A phenylalanine on one strand of the target lies among leucines and valines, forming a greasy patch with charged residues around its rim. The target is a DUF4143 domain-containing protein from a Gammaproteobacteria bacterium, and the binder is a nanobody. Every structure and binding outcome here is a computed prediction, and none comes from an assay.

Target sequence: MPRHILNWVHWRQDAYGDDLALHYFRDRDGREVDFVVTDRREPSLLVECKLSDGGPARGLKYLAGKFPKAEAWQIAATGRKRYKTPAGIRVAPAEVFLSGLV

Starting nanobody: QVQLQESGGGLVQAGGSLRLSCKASGITSIRMVYTWYRQAPGKERELVALIVNRRISRTVDSVKGRFTISRDNVQNTVYLEMNNLKPEDTAVYYCNAFDLLTREDYWGQGTQVTVSS

Predicted starting complex, target first:
């Protein structure tokens, strides 16, 4: 049985070993997260990127629920909304997030 | 397109310090995630540190406490401060910029760091 965190599809292998790695998450059910950072194979940062405002994406909700210690963000290129869901997902404009004004 | 220029490499004795810089030019780079990689002769390239924004960064365990990554969004420059350098840190260091929205990345030409015993 494939383990979702260990069965990354279209992921970028930017480290050799288990220390720090960058991934694109996609599973068999089509749940996706655009940018995942793992630290010792444990997700520590989840970022889903959208063009415009919208509620948290299905894949982001799935991974954030599965890994509640990970910092979870949905960012929008043209969006203006900034809030935090009850589940702890932070939503912000991409410029606000990437500039560190969050 | 985004162009990256690394600088700040050189020869240093073990225990010394260097600060690498990665200057981004071209189209605005504020939305890029920056990563420092290194590649020693005969070895595969490895991730050293990444920075998503001024608050969110990560480093590999082998350099944790010795290397610090930071970024200056006004100057479009990313830094890697390397302290307590060891001969094992000898490598060519590369800067990478990854655009989260387009999923394109850009690489610098690299800067040599040599740590003598």
């Amino acid at each position: 049985m494939p383990r979702h965190i260990l069965n990354w599809v279209h992921w970028r292998q930017d480290a050799y070993g288990d220390d720090l790695a960058l991934h694109y998450f996609r599973d068999r059910d089509g749940r996706e997260v655009d940018f995942v950072v793992t630290d010792r194979r444990e997700p520590s940062l989840l970022v889903e990127c959208k063009l415009s405002d919208g509620g948290p994406a299905r894949g982001l909700k799935y991974l954030a629920g599965k890994f509640p210690k990970a910092e979870a963000w949905q960012i929008a290129a043209t969006g203006r909304k900034r809030y935090k869901t009850p589940a702890g997902i932070r939503v912000a404009p991409a410029e606000v997030f990437l500039s560190g004004l969050v | 397109q985004v162009q990256l220029q690394e600088s700040g490499g050189g020869l240093v004795q073990a225990g010394g310090s260097l600060r690498l810089s990665c200057k981004a030019s071209g189209i605005t780079s504020i939305r890029m995630v920056y990563t420092w990689y290194r590649q020693a002769p005969g070895k595969e390239r490895e991730l050293v540190a990444l920075i998503v924004n001024r608050r969110i960064s990560r480093t590999v365990d082998s350099v944790k406490g010795r290397f610090t990554i930071s970024r200056d969004n006004v100057q479009n420059t990313v830094y890697l401060e390397m302290n307590n350098l060891k001969p094992e840190d000898t490598a060519v260091y590369y800067c990478n910029a990854f655009d989260l929205l387009t999923r394109e990345d850009y690489w610098g030409q690299g800067t040599q760091v040599t740590v003598s015993s």

Numbering runs sequentially along each chain, without an antibody scheme. Substitutions are always in the nanobody, and each candidate is compared with the parent sequence, the best design so far.

We begin with I56L and D105K. I56, in CDR2, rests against target L45 and F97, while D105, in CDR3, forms a salt bridge with target R12. Following these substitutions, the binder is predicted to hold the target less tightly, and the parent stays. No reliable pose emerges. Lysine facing arginine would turn attraction into repulsion, though the reshaped side chain at 56 may also matter.

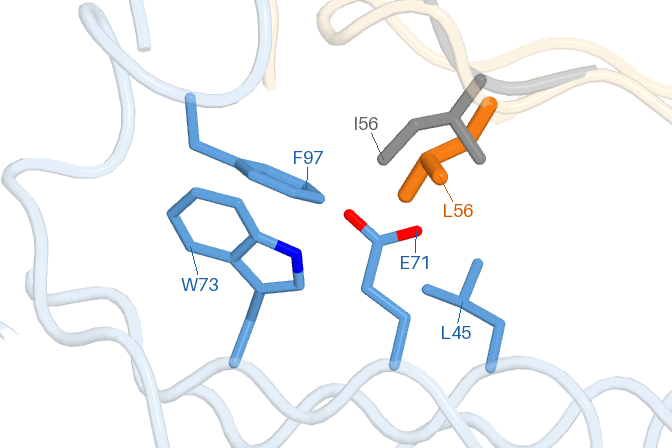
I56L laid onto the parent's pose near target L45 and F97, with the old side chain gray, the new one orange and target residues blue. These views use one predicted model apiece and draw its polar contacts as dashes; some don't hold up in repeat predictions, and the text doesn't count them.

The next candidate combines I30D and R58L. I30, in CDR1, grazes target L98 and S99; R58, in CDR2, lies against target L20 and hydrogen-bonds to target S44. When the pair is modeled, the complex is strongly destabilized, so neither is kept. Its geometry is uncertain, but aspartate brings charge beside a leucine, and leucine cannot make arginine's hydrogen bonds.

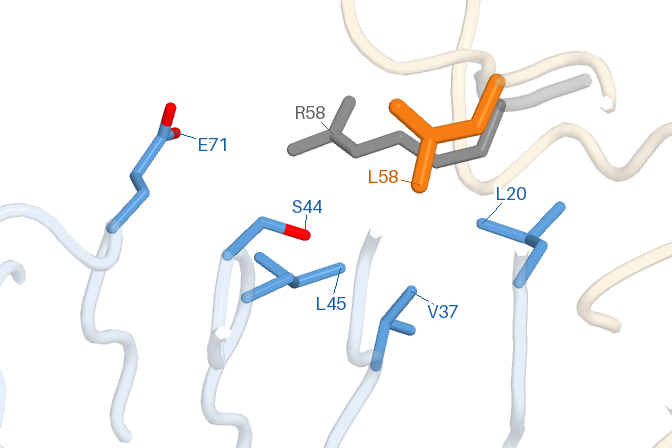
R58L with target L20, V37, S44 and L45.

Now consider N53K with R103Q. N53, in CDR2, hydrogen-bonds to the backbone of target F97 and touches target L98 and G100. R103, in CDR3, leans on target Y24 and pairs with target D34. Predicted binding moves downward, and the parent stands. With no dependable pose, we can only infer that lysine is too long for the backbone bond, or that neutral glutamine gives up a useful salt bridge.

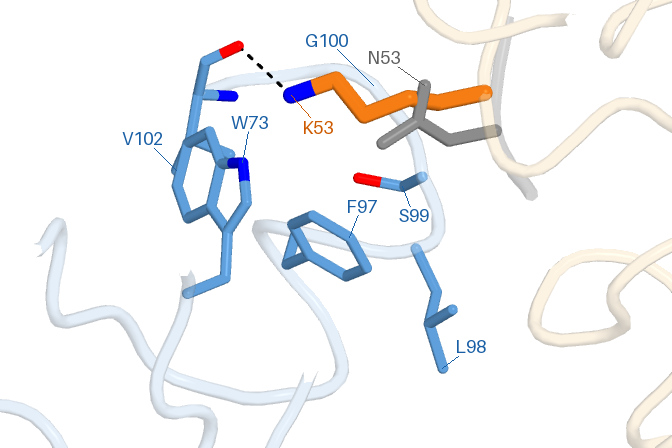
N53K beside target F97, L98, S99 and G100.

R55F and F98L alter a CDR2 arginine that just reaches target V102 and a CDR3 phenylalanine lying on target F35. Should both be made, recognition is expected to continue essentially unaltered, so the parent is retained. F55 settles on target G100 and the new leucine touches target W11 and F35, while framework D61 loses its backbone hydrogen bond to target D19. Leucine apparently supplies enough nonpolar surface here.

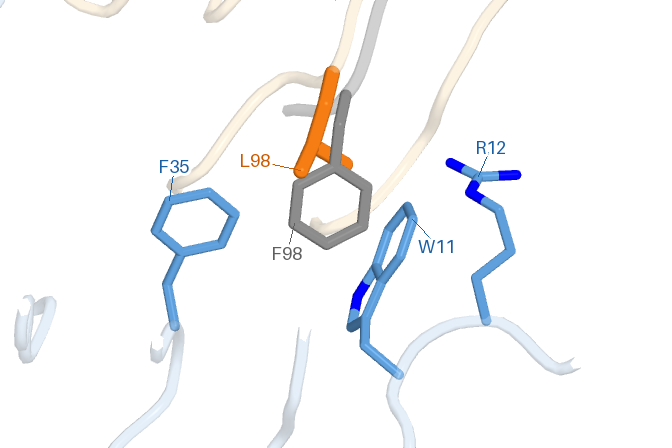
F98L with target W11, R12 and F35.

R58T again replaces the arginine contacting target L20 and S44, and E104R changes a CDR3 residue with no steady partner. This candidate's predicted affinity comes out far behind, and it is dropped. No convincing complex forms. Both replacements of R58 have accompanied large losses, suggesting that its reach matters, although neither was made alone.

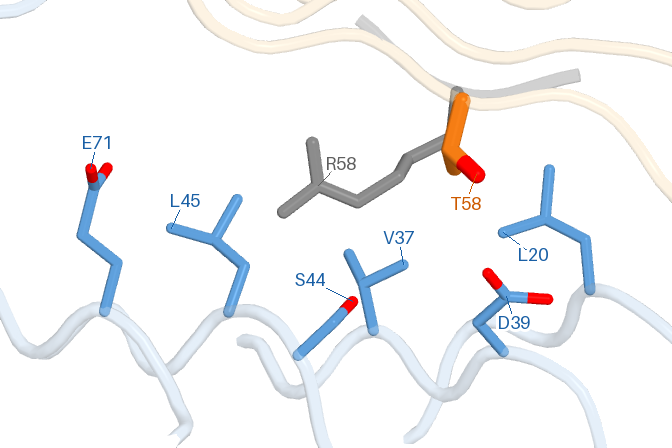
R58T near target L20, D39, S44 and L45.

R54L changes a CDR2 residue that skims target S99, G100 and L101, and L101V shortens the CDR3 leucine lying against target C49 and A77. Given both, the candidate is expected to fall far short of the parent, which remains. The pose is unresolved. Valine may fail to reach those small target side chains, but the two effects cannot be separated.

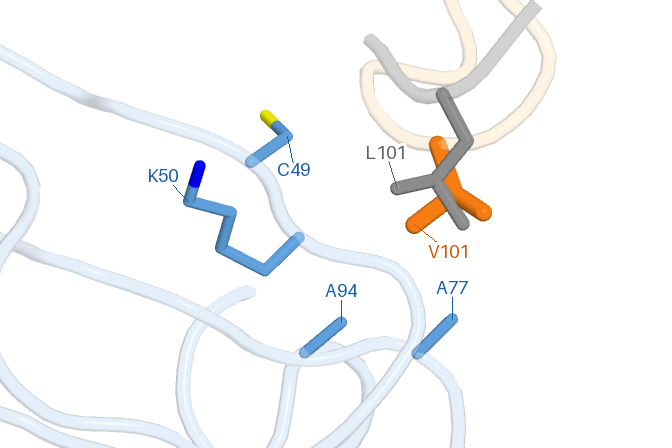
L101V near target C49, K50, A77 and A94.

L100I and D105E are conservative CDR3 substitutions, at a leucine touching target F35 and C49 and the aspartate paired with target R12. The binder is predicted to hold about as tightly as the parent, which we keep. I100 preserves those contacts and adds target V47 and L98, and I30 gains target S99, but E105 has no steady partner. Extra packing may offset the missing salt bridge, or neither may matter much.

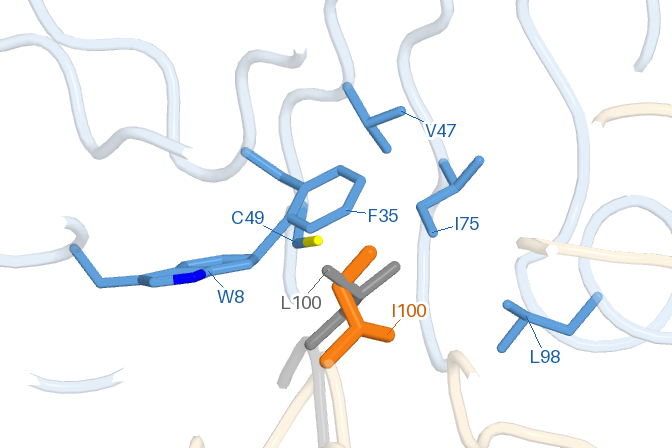
L100I among target F35, V47, C49 and L98.

Next come R31F and L50V. R31, in CDR1, lies against target L98, and L50, in CDR2, meets target L20, L22 and V37. The modeled complex is destabilized, and the parent continues. No trustworthy placement is found. Valine could leave a gap in the hydrophobic cluster, or the rigid ring could fit poorly at 31.

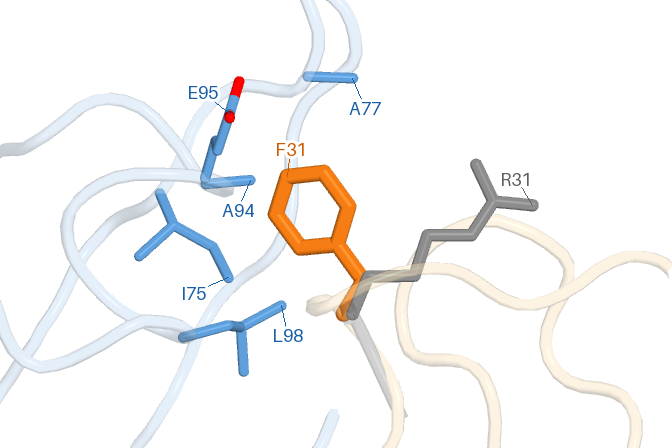
R31F laid onto the parent's pose near target A94, E95 and L98.

R31I and L100W revisit the arginine on target L98 and the leucine on target F35 and C49. Predicted binding drops sharply, and the candidate is discarded. Its pose is unsettled. Since isoleucine was accommodated at 100, tryptophan may simply be too big, though isoleucine at 31 could contribute.

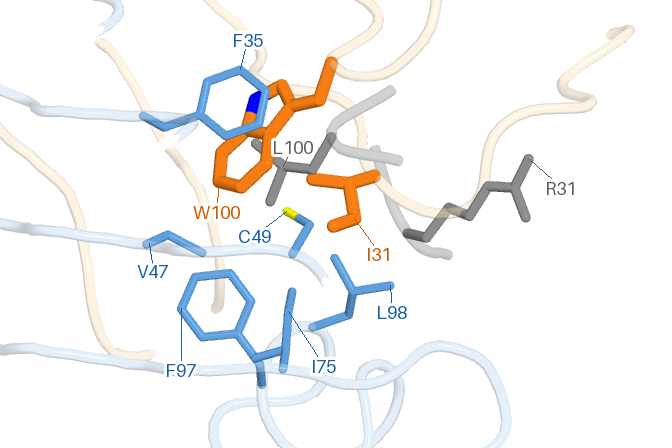
L100W and R31I with target F35, V47, C49, F97 and L98.

L100G removes the side chain touching target F35 and C49, while R103K shortens the residue contacting target Y24 and D34. With both, recognition is expected to deteriorate, leaving the parent in place. The binder finds no clear position. Lysine preserves the charge, so glycine, which loses packing and loosens the loop, is the likelier cause.

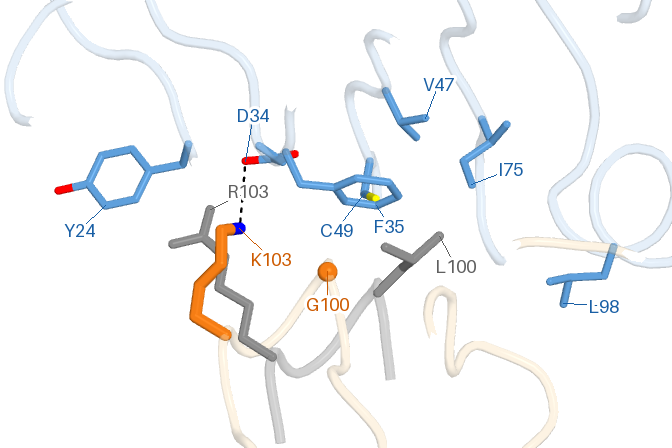
R103K and L100G near target Y24, D34, F35 and C49.

R31S and V33P both fall in CDR1, where R31 touches target L98 and V33 touches target F35. The predicted affinity comes out ahead, and this candidate becomes the parent. S31 still meets target L98, and P33 contacts both target F35 and L98. R58 loses its hydrogen bonds to target S44, so those seem dispensable, while D61 moves away from the like-charged target D39. A small residue beside a rigid proline may seat the loop more snugly.

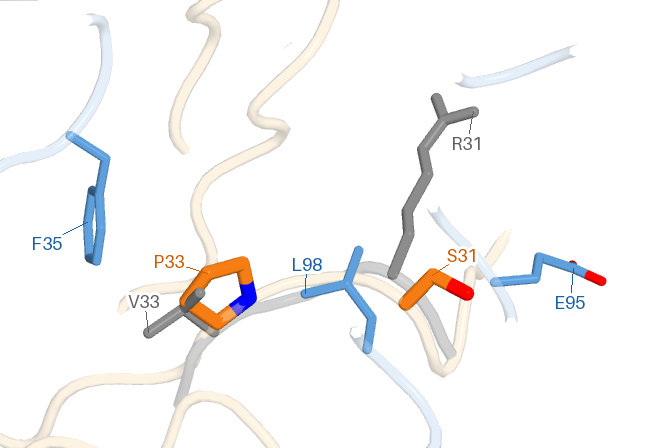
R31S and V33P with target F35, E95 and L98.

T35W enlarges a CDR1 residue that brushes target L22, and D105E lengthens an aspartate that now pairs with target R3. The candidate is expected to fall well short of the new parent and is set aside. No credible pose results. D105E appeared earlier without a net loss, so crowding by tryptophan is the more plausible explanation, although the parent has changed since.

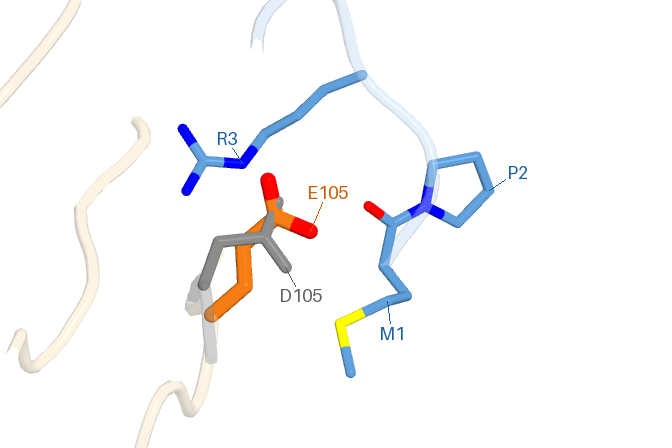
D105E laid onto the parent's pose beside target M1, P2 and R3.

F98Q and R103Y both alter CDR3. Here F98 contacts target R3, I5 and F35, while R103 hydrogen-bonds to target Y24 and forms salt bridges with target E32 and D34. The binder is predicted to hold much less tightly, so the parent stays. The arrangement is uncertain, but glutamine puts a polar group on a greasy surface, and tyrosine offers the acids no positive charge.

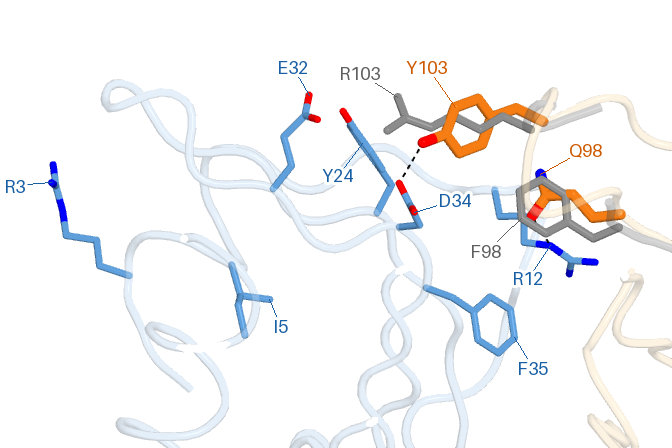
F98Q and R103Y with target R3, I5, Y24, E32, D34 and F35.

R54S and D105W replace an arginine now hydrogen-bonded to the backbone of target S99 and the aspartate paired with target R3. The modeled complex is greatly destabilized, and neither is carried forward. Without a firm pose the cause is unclear, though a bulky, uncharged ring seems ill suited to the target's arginines.

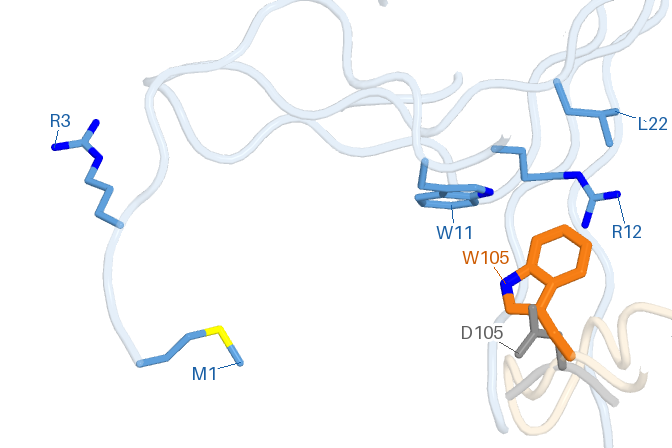
D105W near target R3, W11, R12 and L22.

L101M changes the leucine against target C49, L51 and A77, and D105F again removes the partner of target R3. Predicted binding heads steeply downward, and the parent holds. No well-defined complex appears. This may repeat the problem of a ring at 105, or flexible methionine may fill the leucine's place poorly.

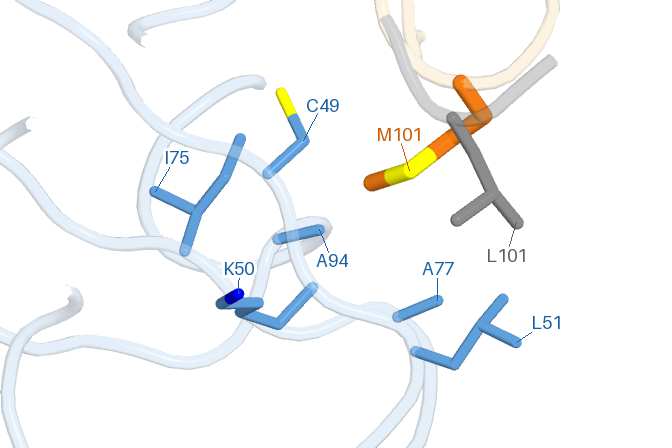
L101M among target C49, L51, I75 and A77.

I56F enlarges the residue on target L45 and F97, and R103K replaces the arginine engaging target Y24, E32 and D34. With both made, recognition is expected to improve, and this becomes the parent. F56 lies against target V37, S44 and L45, while K103 retains the salt bridge to target D34. V52 gains target F35, and L100 gains target V47. The ring may cover the strands better than isoleucine or leucine, with lysine supplying sufficient charge, but neither substitution is isolated.

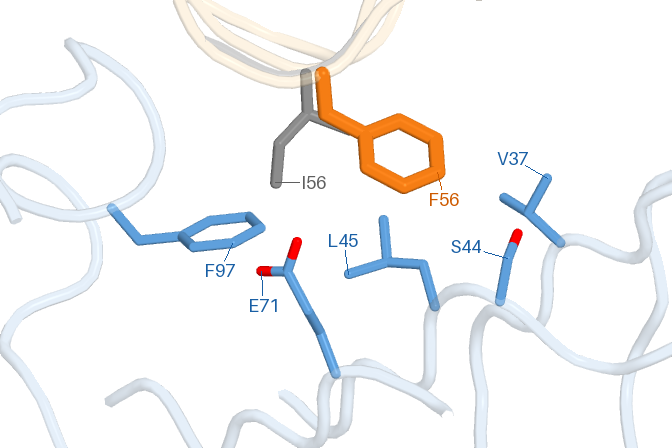
I56F with target V37, S44, L45 and F97.

N53G removes the side chain bonded to the backbone of target F97 and touching target L98 and G100. D105T replaces an aspartate that is again paired with target R12. The predicted affinity comes out far behind, and the parent is kept. G53 hardly reaches target F97 and L98, T105 has no steady partner, and F98 loses contact with target R12. A new backbone hydrogen bond between R54 and target L98 apparently cannot compensate.

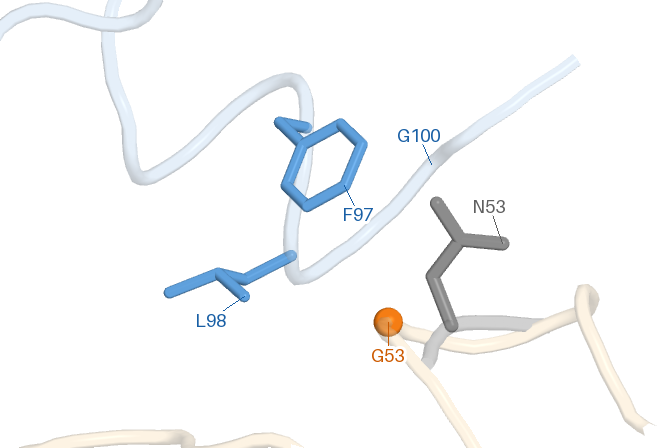
N53G beside target F97, L98 and G100.

M32S changes a CDR1 methionine with no steady target contact, and R54L replaces the arginine skimming target S99, G100 and L101. Given these, the candidate is expected to surpass the parent, and both are kept. S32 lightly touches target F35, F97 and L98. L54 rests on target S99, and its backbone hydrogen-bonds to that of target L98. I30 gains target A94, P33 gains target L22 and L50 gains target L20, while L47 and L50 leave target L22 and N53 leaves target G100. The loops may be settling closer to the target's helix. The earlier loss with R54L may therefore reflect L101V or the different parent.

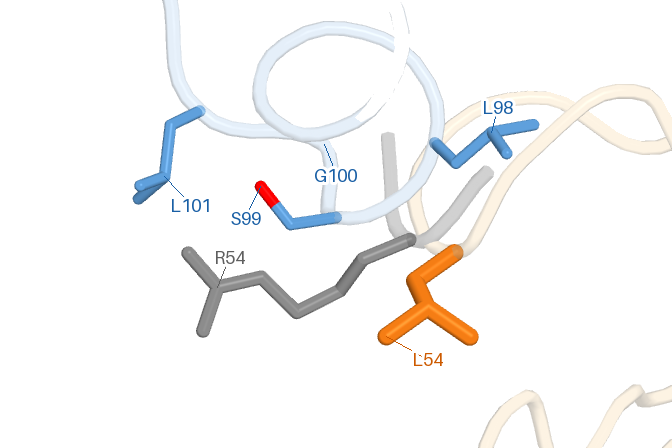
R54L with target L98, S99, G100 and L101.

This candidate is the best overall. It carries R31S, M32S, V33P, R54L, I56F and R103K, has a confidently modeled interface, and is predicted to bind far better than the starting nanobody.

Final nanobody: QVQLQESGGGLVQAGGSLRLSCKASGITSISSPYTWYRQAPGKERELVALIVNLRFSRTVDSVKGRFTISRDNVQNTVYLEMNNLKPEDTAVYYCNAFDLLTKEDYWGQGTQVTVSS

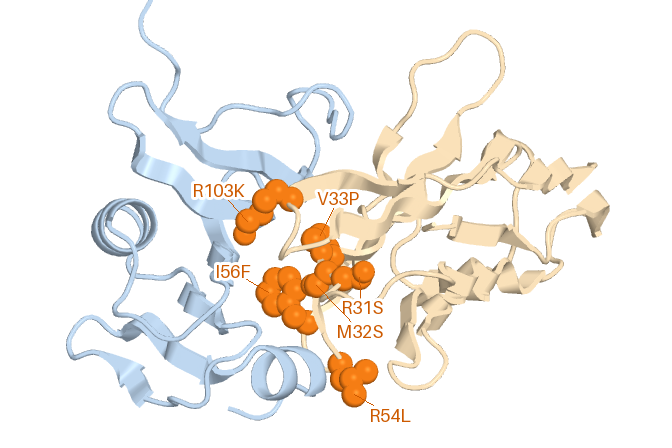
The final complex, with the target pale blue, the binder pale orange and side chains that differ from the start as orange spheres.

For this target, the predictions favor well-fitted nonpolar side chains over the central patch. Binder P33, V52, F98 and L100 surround target F35; binder L47, L50 and F56 cover the strand surface formed by target L20, V37 and L45; and binder I30 and L101 meet target A77. Leucine appears acceptable at binder position 98 and isoleucine at 100. Small residues at 31 and 32, followed by proline, seem to suit CDR1.

Polar contacts frame this core. The predictions favor asparagine at binder position 53 for the backbone of target F97, with the backbone of binder L54 meeting target L98. They also favor a positive residue at 103 for target D34 and arginine at 58, which ends up paired with target D39. Binder D61 pairs with target R40, and an acid is the safest choice at 105, although it has no steady final contact.

Candidates predicted to bind more weakly suggest what to avoid: tryptophan at binder positions 35 or 100, glycine at 53 or 100, shorter side chains at 50, 58 or 101, large hydrophobes at 31, glutamine at 98, and loss of the charge at 103 or 105. Because every substitution came with a partner, each of these preferences remains an inference.